A protein surface that mixes hydrocarbon and charge poses two problems at once: a binder must cover the nonpolar side chains closely while leaving the charged ones with partners or access to water. The target here, a CheW-like domain-containing protein from an unclassified Nitrospirota bacterium, offers such a site to a 66-residue minibinder. All structures and changes in binding described here are computed, not measured.

Target sequence: MDKSKTDEQVIIFLLKGDRFGVSVKNMVEVSKLDGLKREKAEGIYEGKLMFREHEVPVVDLGMLFHLGEGDNSENVRIIVLGKSSKMVGLKVDAVSEVITYPLRSIRPMPKMIMDSAVNYFLGIGRVKDEPVLFLNDEEIIAETSAGKS

Starting binder sequence: MKTLELELYPTKDDNGEPVLSIRAKLVDDDDDDDDDDDEYTEFGGEYTVEDLKLIAKALGLSLFID

Structure prediction before any mutation:
């Protein structure tokens, strides 16, 4: 049996003051806003970022999660996630910290909530006695890396 | 529109000390009332109110706390 699920490095980031987490396993880069080539916004997409000759679509994560449009302050970061040949940048209000976190302590999303957006999340955890909602990075990459439709 | 409706109610822990427990139901404005109001899920101690607030926000659910 694989009982060796170990701690993993995660980024804790902020959206409108709420705390979210994502594993660094599929993280390619964290960049500032100045690399973003803005386009006319359509839904959740804000523009594109160039990474090693590839155009990477950038998602306003606050819009994806119904929290409202992201901020444009100096604290804003774009977390680029990638798996296989698919990449997406996640625009967030700030990166708070990078920590080692026990994935086993993440409690799954409540089963009574039957919504497709539930698949964007691994579940809820707690860091320094505050709730943190952890992303399912593979699902987000799969759903958002194609860019605008 | 869906609403996550929370009820906090007093109960006792294993030591007899008073605690608040949470139960919830998911209510859909678009459904006719087909007994959704009668099916609460009790969370025990697995989730806090703060947990459920964040979850509801991120899923685009309205939250009602009684």
């Amino acid at each position: 049996m694989d009982k060796s699920k170990t701690d993993e490095q995660v980024i804790i980031f902020l959206l409108k003051g709420d705390r979210f987490g994502v594993s660094v396993k599929n993280m390619v880069e964290v960049s500032k806003l100045d690399g973003l080539k803005r386009e006319k916004a359509e839904g959740i997409y804000e523009g594109k970022l160039m990474f090693r000759e590839h155009e990477v679509p950038v998602v306003d994560l606050g819009m994806l999660f119904h929290l409202g449009e992201g901020d444009n302050s100096e604290n804003v970061r774009i977390i680029v996630l990638g798996k296989s040949s698919k990449m997406v940048g996640l625009k967030v209000d700030a990166v708070s910290e990078v920590i080692t976190y026990p994935l086993r302590s993440i409690r799954p999303m409540p089963k009574m909530i039957m919504d497709s957006a539930v698949n964007y999340f691994l579940g809820i955890g707690r860091v320094k006695d505050e709730p943190v909602l952890f992303l399912n990075d593979e699902e987000i990459i799969a759903e958002t890396s194609a860019g605008k439709s | 529109m869906k609403t996550l409706e929370l009820e906090l109610y007093p109960t006792k822990d294993d030591n007899g000390e008073p605690v608040l427990s949470i139960r919830a139901k998911l209510v859909d404005d678009d459904d006719d009332d087909d007994d959704d109001d009668d099916e609460y899920t009790e969370f025990g101690g697995e989730y806090t109110v703060e947990d459920l607030k964040l979850i509801a926000k991120a899923l685009g659910l309205s939250l009602f706390i009684d």

In the starting model, the binder's helix lays Leu54, Ile55, Ala58 and Leu59 across a nonpolar patch that includes the target's Phe20, Met109, Phe121, Ile124 and Leu133. Binder Asp51 forms salt bridges with target Arg107 and Arg126, and binder Lys57 with target Asp18. The binder's strands cover target Met112. Each candidate carries substitutions in the baseline, the best binder so far.

The first candidate, I55A/A58I, is predicted to bind less well than the starting design. In the binder's helix, Ile55 rests against target Met109, Pro110 and Ile124, whereas alanine makes only glancing contact. Isoleucine at 58 reaches beyond target Phe121 to Phe20, Phe65, Leu67 and Leu133, but binder Leu54 loses target Phe20 and Val132. A hollow at 55, crowding at 58, or both could be responsible. The baseline stands.

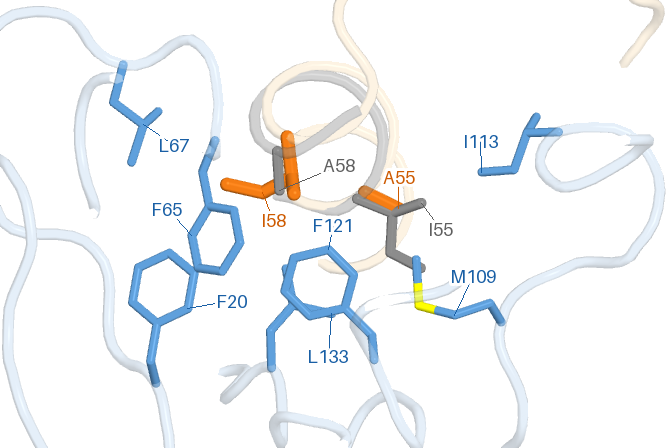
A58I and I55A near target Phe20, Met109 and Phe121, with old side chains in gray, new ones in orange and target residues in blue. Here and below, any dashes link polar atoms that lie close in one sampled model; the description keeps to bonds found in a majority of the models.

Relative to the baseline, M1S/K25R strengthens the predicted interaction. The binder's first residue has no lasting contact in either form, and arginine at 25, on the second strand, grazes target Met112 just as lysine does. Binder Leu59 and Leu61 even lose some nonpolar contacts, so the interface does not explain the gain. Both substitutions enter the baseline.

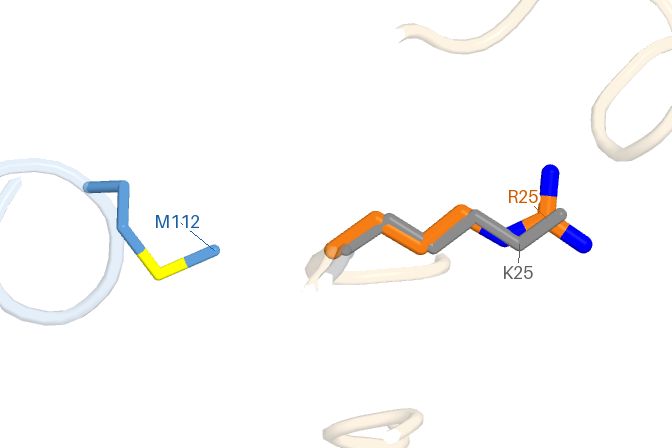
K25R beside target Met112.

The F43I/E46Q/D51Q/L59S variant is modelled as about as good a binder as the baseline. Gln51 keeps its contact with target Ile124 but gives up the salt bridges to Arg107 and Arg126. Ile43 and Ser59 only skim nonpolar surface that their predecessors cover, while Gln46 retains the backbone hydrogen bond to target Arg107. New contacts from binder Tyr47, Ala58 and Leu61 may compensate for the losses. None of the substitutions is kept.

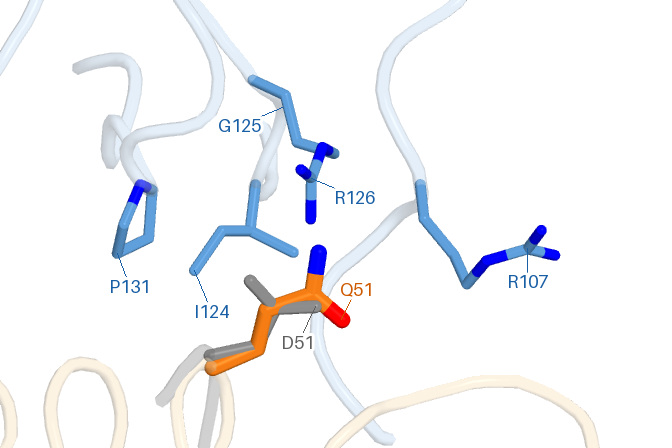
D51Q with target Arg107, Ile124 and Arg126.

Judged against the baseline, L26Y/L54H greatly diminishes predicted binding. Binder position 26 remains marginal, brushing target Met112 either way. Leu54 sits in the helix among target Asp18, Phe20, Pro131, Val132 and Leu133. Histidine keeps most of these neighbors and adds a hydrogen bond to the backbone of Arg19, but loses Val132. Burying a polar ring here plausibly costs more than that bond returns, although Tyr26 may also contribute. The pair is discarded.

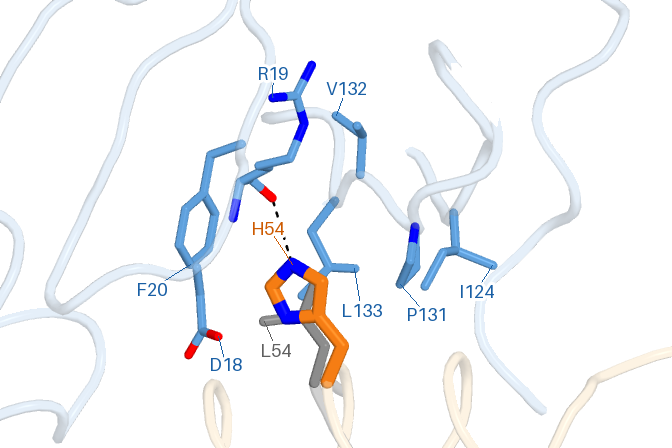
L54H among target Arg19, Phe20, Pro131, Val132 and Leu133.

In terms of computed binding, F43L/E46A is an improvement. On the binder's third strand, Phe43 lies against target Pro110 and Met112, while leucine just reaches Pro110. Ala46, in the following loop, preserves the hydrogen bond to target Arg107, which needs only the binder's backbone. Meanwhile binder Leu59 regains target Ala117 and Val118, and Leu61 regains Ile113. Smaller side chains may let the helix settle better, though neither substitution can be credited alone. Both are carried forward.

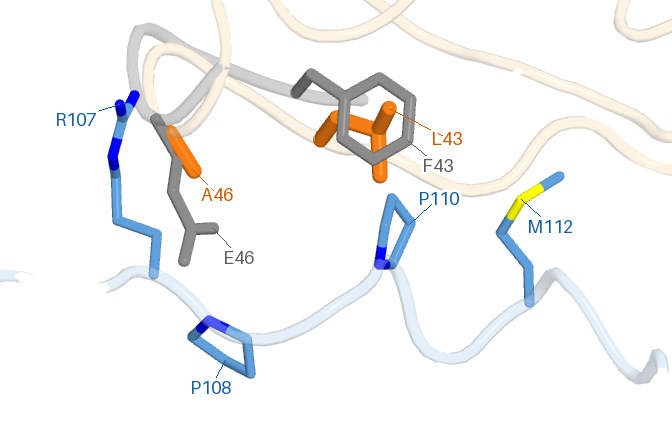
E46A and F43L near target Arg107, Pro108, Pro110 and Met112.

Where L20P/D38A is made, predicted affinity is essentially preserved. Binder position 20, on the second strand, and position 38, in an acidic loop, make no persistent contact with the target before or after. Proline often disturbs a strand because it lacks a backbone amide hydrogen, yet no penalty is apparent here. The baseline is unchanged.

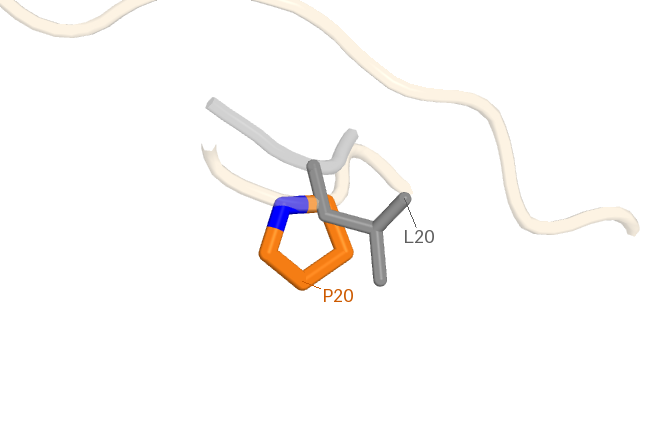
L20P, with no target residue close enough to be drawn.

For T11A/L20P/E39N/K57R, the prediction is no real difference. Only position 57, on the binder's helix, engages the target. Arginine keeps lysine's salt bridge to target Asp18 and loses its contact with Leu67, which suggests that either cation can serve. The candidate is not adopted.

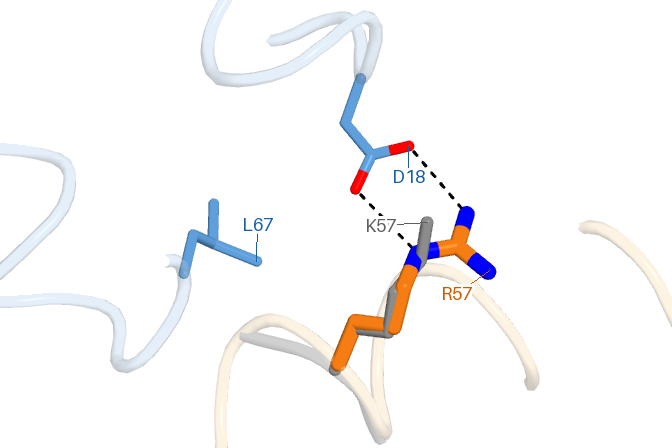
K57R with target Asp18 and Leu67.

Relative to the baseline, D37E/K57R leaves the modelled interaction neither stronger nor weaker. Binder residue 37 stays clear of the target, and Arg57 again pairs with target Asp18 without reaching Leu67. Binder Leu54 trades target Phe20 for Ile124, exchanging one nonpolar neighbor for another. The baseline holds.

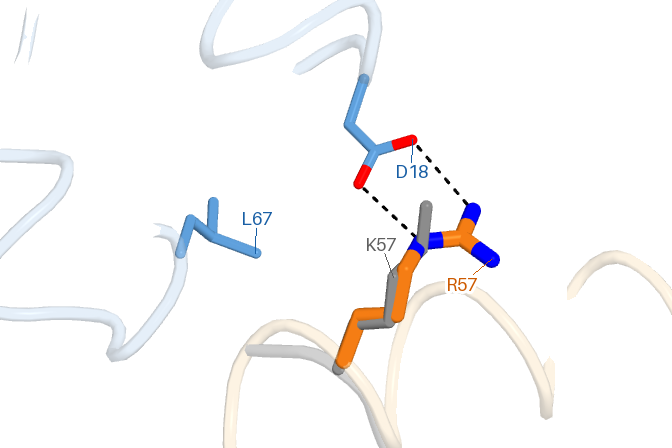
K57R beside target Asp18 and Leu67.

The L43M/A58L variant is predicted to be a far worse binder than the baseline. Both new side chains touch more of the target: Met43 lies against Pro110 and Met112, and Leu58 adds Phe65 and Leu133 to alanine's Phe20 and Phe121. However, binder Leu54 loses target Phe20 and Val132, just as in the Ile58 candidate, and binder Leu59 loses Phe121. Bulk at 58 may prop the helix away from the surface, though a cost from Met43 cannot be excluded. Neither is retained.

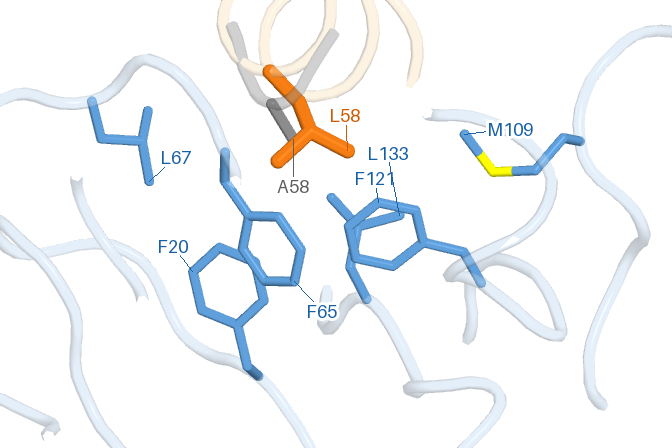
A58L among target Phe20, Phe65, Phe121 and Leu133.

Judged against the baseline, L26H/E50M/I55S/G60D sharply reduces predicted binding. The complex cannot be modelled reliably, so the new contacts are unknown. In the baseline, binder Glu50 lies against target Pro131, while Leu26 and Gly60 skim Met112 and His66, respectively. Ile55 covers target Met109, Pro110 and Ile124, and a small polar serine there is a reasonable suspect, but the cause remains unresolved. All are dropped.

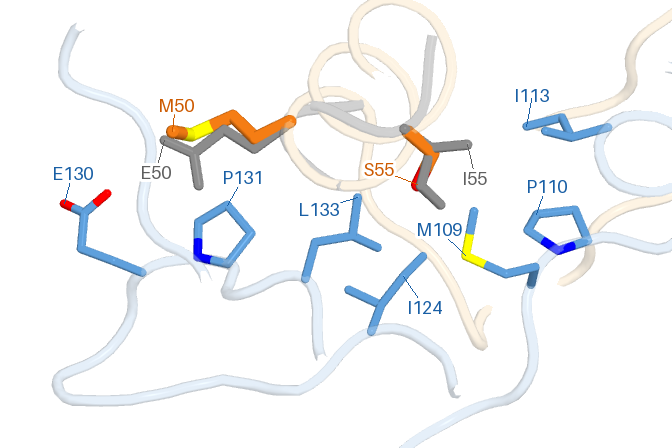
I55S and E50M with target Met109, Pro110, Ile124 and Pro131.

In terms of computed binding, L4I/E50R/D51E/K57G is a large step backward. Arg50 gains a salt bridge to target Glu130 and a hydrogen bond to the backbone of Asp129, and Glu51 keeps both arginine partners. Against this, Ile4 loosens the first strand's hold on target Met112 and Ile113, binder Thr48 loses its hydrogen bond to Arg126, and Gly57 abandons Asp18. Glycine also tends to destabilize helices. The new polar contacts apparently fail to offset the costs, and the baseline remains.

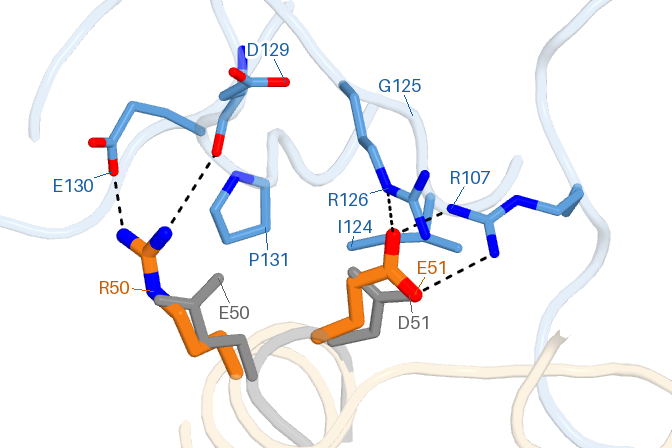
D51E and E50R near target Arg107, Arg126, Asp129 and Glu130.

Where D51N/L52M is made, predicted affinity falls steeply. Met52, in the helix, meets target Pro110 more fully than leucine does. Asn51 still contacts target Ile124 but forms neither salt bridge, and binder Thr48 loses its bond to Arg126. Unpaired arginines are a tempting explanation, yet the Gln51 candidate loses the same bonds with little net effect. Either its other substitutions compensate, or the penalty here involves Met52 or the particular shape of asparagine. The pair is set aside.

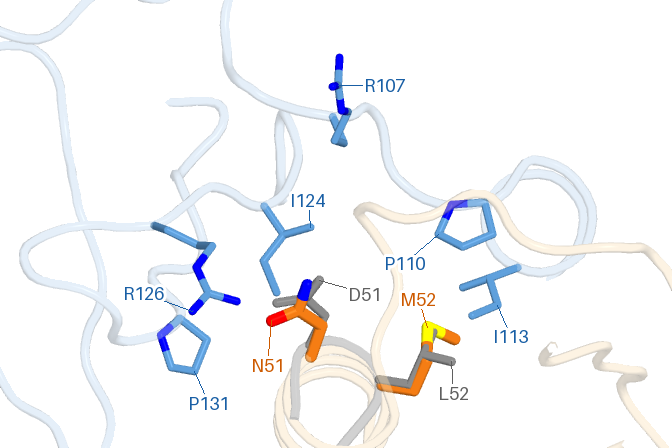
D51N and L52M with target Arg107, Pro110 and Arg126.

For L4P/A24L, the prediction is much weaker binding. Binder Leu4 and Ala24, on the first and second strands, both contact target Met112, and Leu4 also covers Ile113. Neither replacement maintains contact, and binder Leu61 loses Ile113 too. Proline may disrupt strand pairing, or the larger leucine may not fit, with either change displacing this edge of the binder. The baseline is retained.

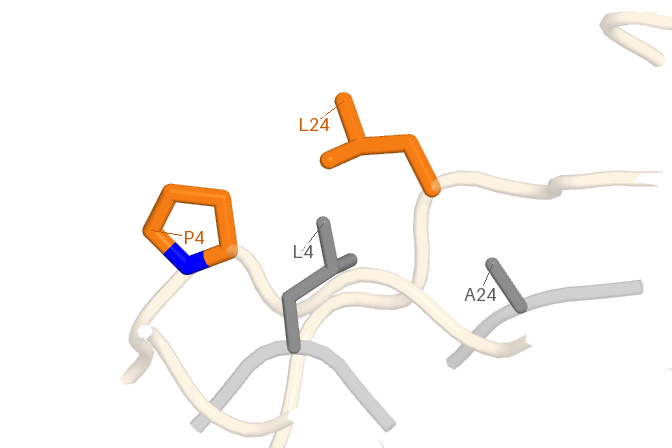
L4P and A24L, with the old binder overlaid on the new pose and no target residue near enough to be drawn.

Relative to the baseline, L26I/A58R makes the modelled interaction much weaker. Ile26 sits more snugly against target Met112. Arg58 forms a salt bridge with target Asp18 and reaches Leu67 and Leu133, but loses Phe121. Binder Leu54 again loses target Phe20, and binder Lys57 loses Leu67. The pattern fits a shortage of room at 58, although Ile26 may share responsibility. Neither is carried forward.

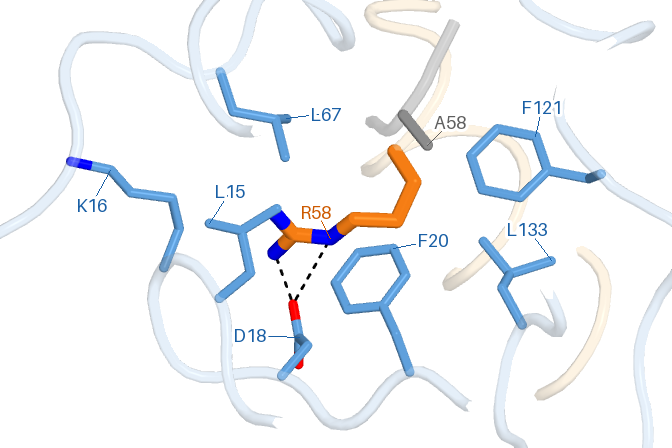
A58R among target Asp18, Phe20, Leu67, Phe121 and Leu133.

The D13N/L20P/S21G/G45L variant is predicted to be a better binder than the baseline. These positions lie on the binder's first two strands and in the loop before its helix, and none holds a contact with the target before or after. An effect on the binder's own fold is possible, but the contacts offer no explanation. L20P has brought no gain in earlier combinations, so it is unlikely to act alone. All four enter the baseline.

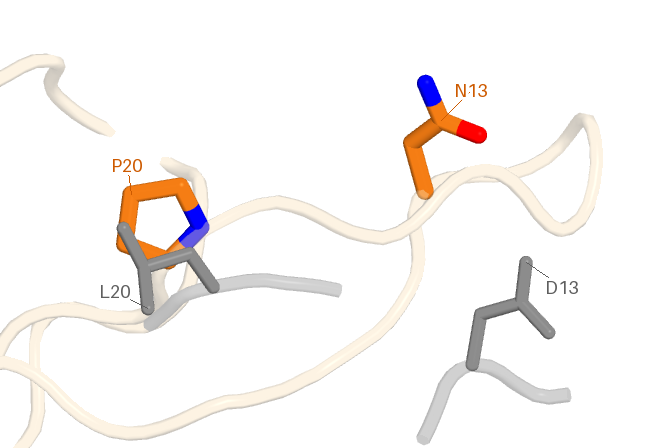
D13N and L20P, with the old binder overlaid on the new pose and no target residue within drawing range.

Judged against this baseline, E39N/K57R brings no appreciable change in predicted binding. Binder loop residue 39 stays off the interface, and Arg57 once more keeps target Asp18 while giving up Leu67. Contact with target Phe20 passes from binder Leu54 to Ala58. The substitutions are not kept.

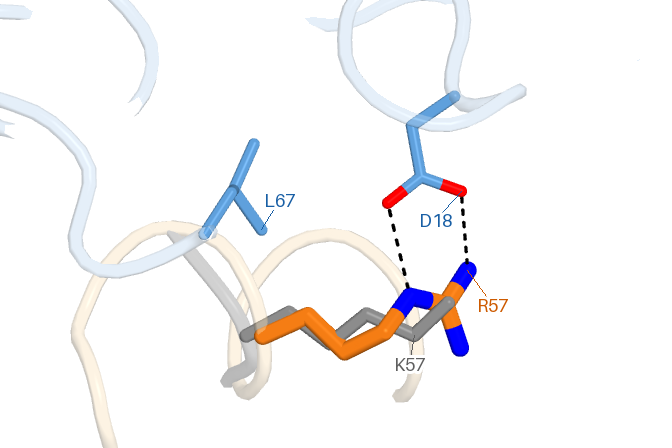
K57R alongside target Asp18 and Leu67.

The best design overall therefore carries M1S/D13N/L20P/S21G/K25R/F43L/G45L/E46A. It is predicted to bind far better than the starting design, with a confidently modelled interface, although its helix is unchanged in sequence.

Final binder sequence: SKTLELELYPTKNDNGEPVPGIRARLVDDDDDDDDDDDEYTELGLAYTVEDLKLIAKALGLSLFID

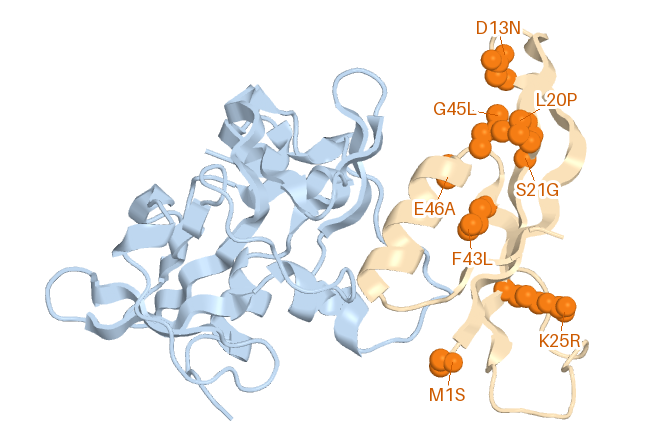
The final complex, with the target in pale blue, the binder in pale orange and side chains that differ from the start as orange spheres.

The predictions favor a binder that fits this target's nonpolar patch without overfilling it. The helix carries that fit, with aliphatic Leu54 against target Phe20 and Pro131 through Leu133, Ile55 against Met109, Pro110 and Ile124, and small Ala58 over Phe121. Binder Leu59 extends the cover, though serine is tolerated in one combination. Binder Leu4, Ala24 and Thr41 cover target Met112, and position 43 needs no aromatic ring.

Around the patch, the favored arrangement places binder Glu50 and Asp51 by the target's arginines, with Thr48 bonded to Arg126, and lysine or arginine at 57 opposite target Asp18. Binder Ala46 and Tyr47 hydrogen-bond to target Arg107 and the backbone of Pro108, respectively. Because the substitutions come in groups, the cautions are inferences: the models argue against bulk at 58, a polar ring at 54, a small residue at 55, glycine at 57, and disturbing the strands at 4, 24 or 26. Extra contacts from one side chain are no assurance of better predicted binding when its neighbors lose theirs.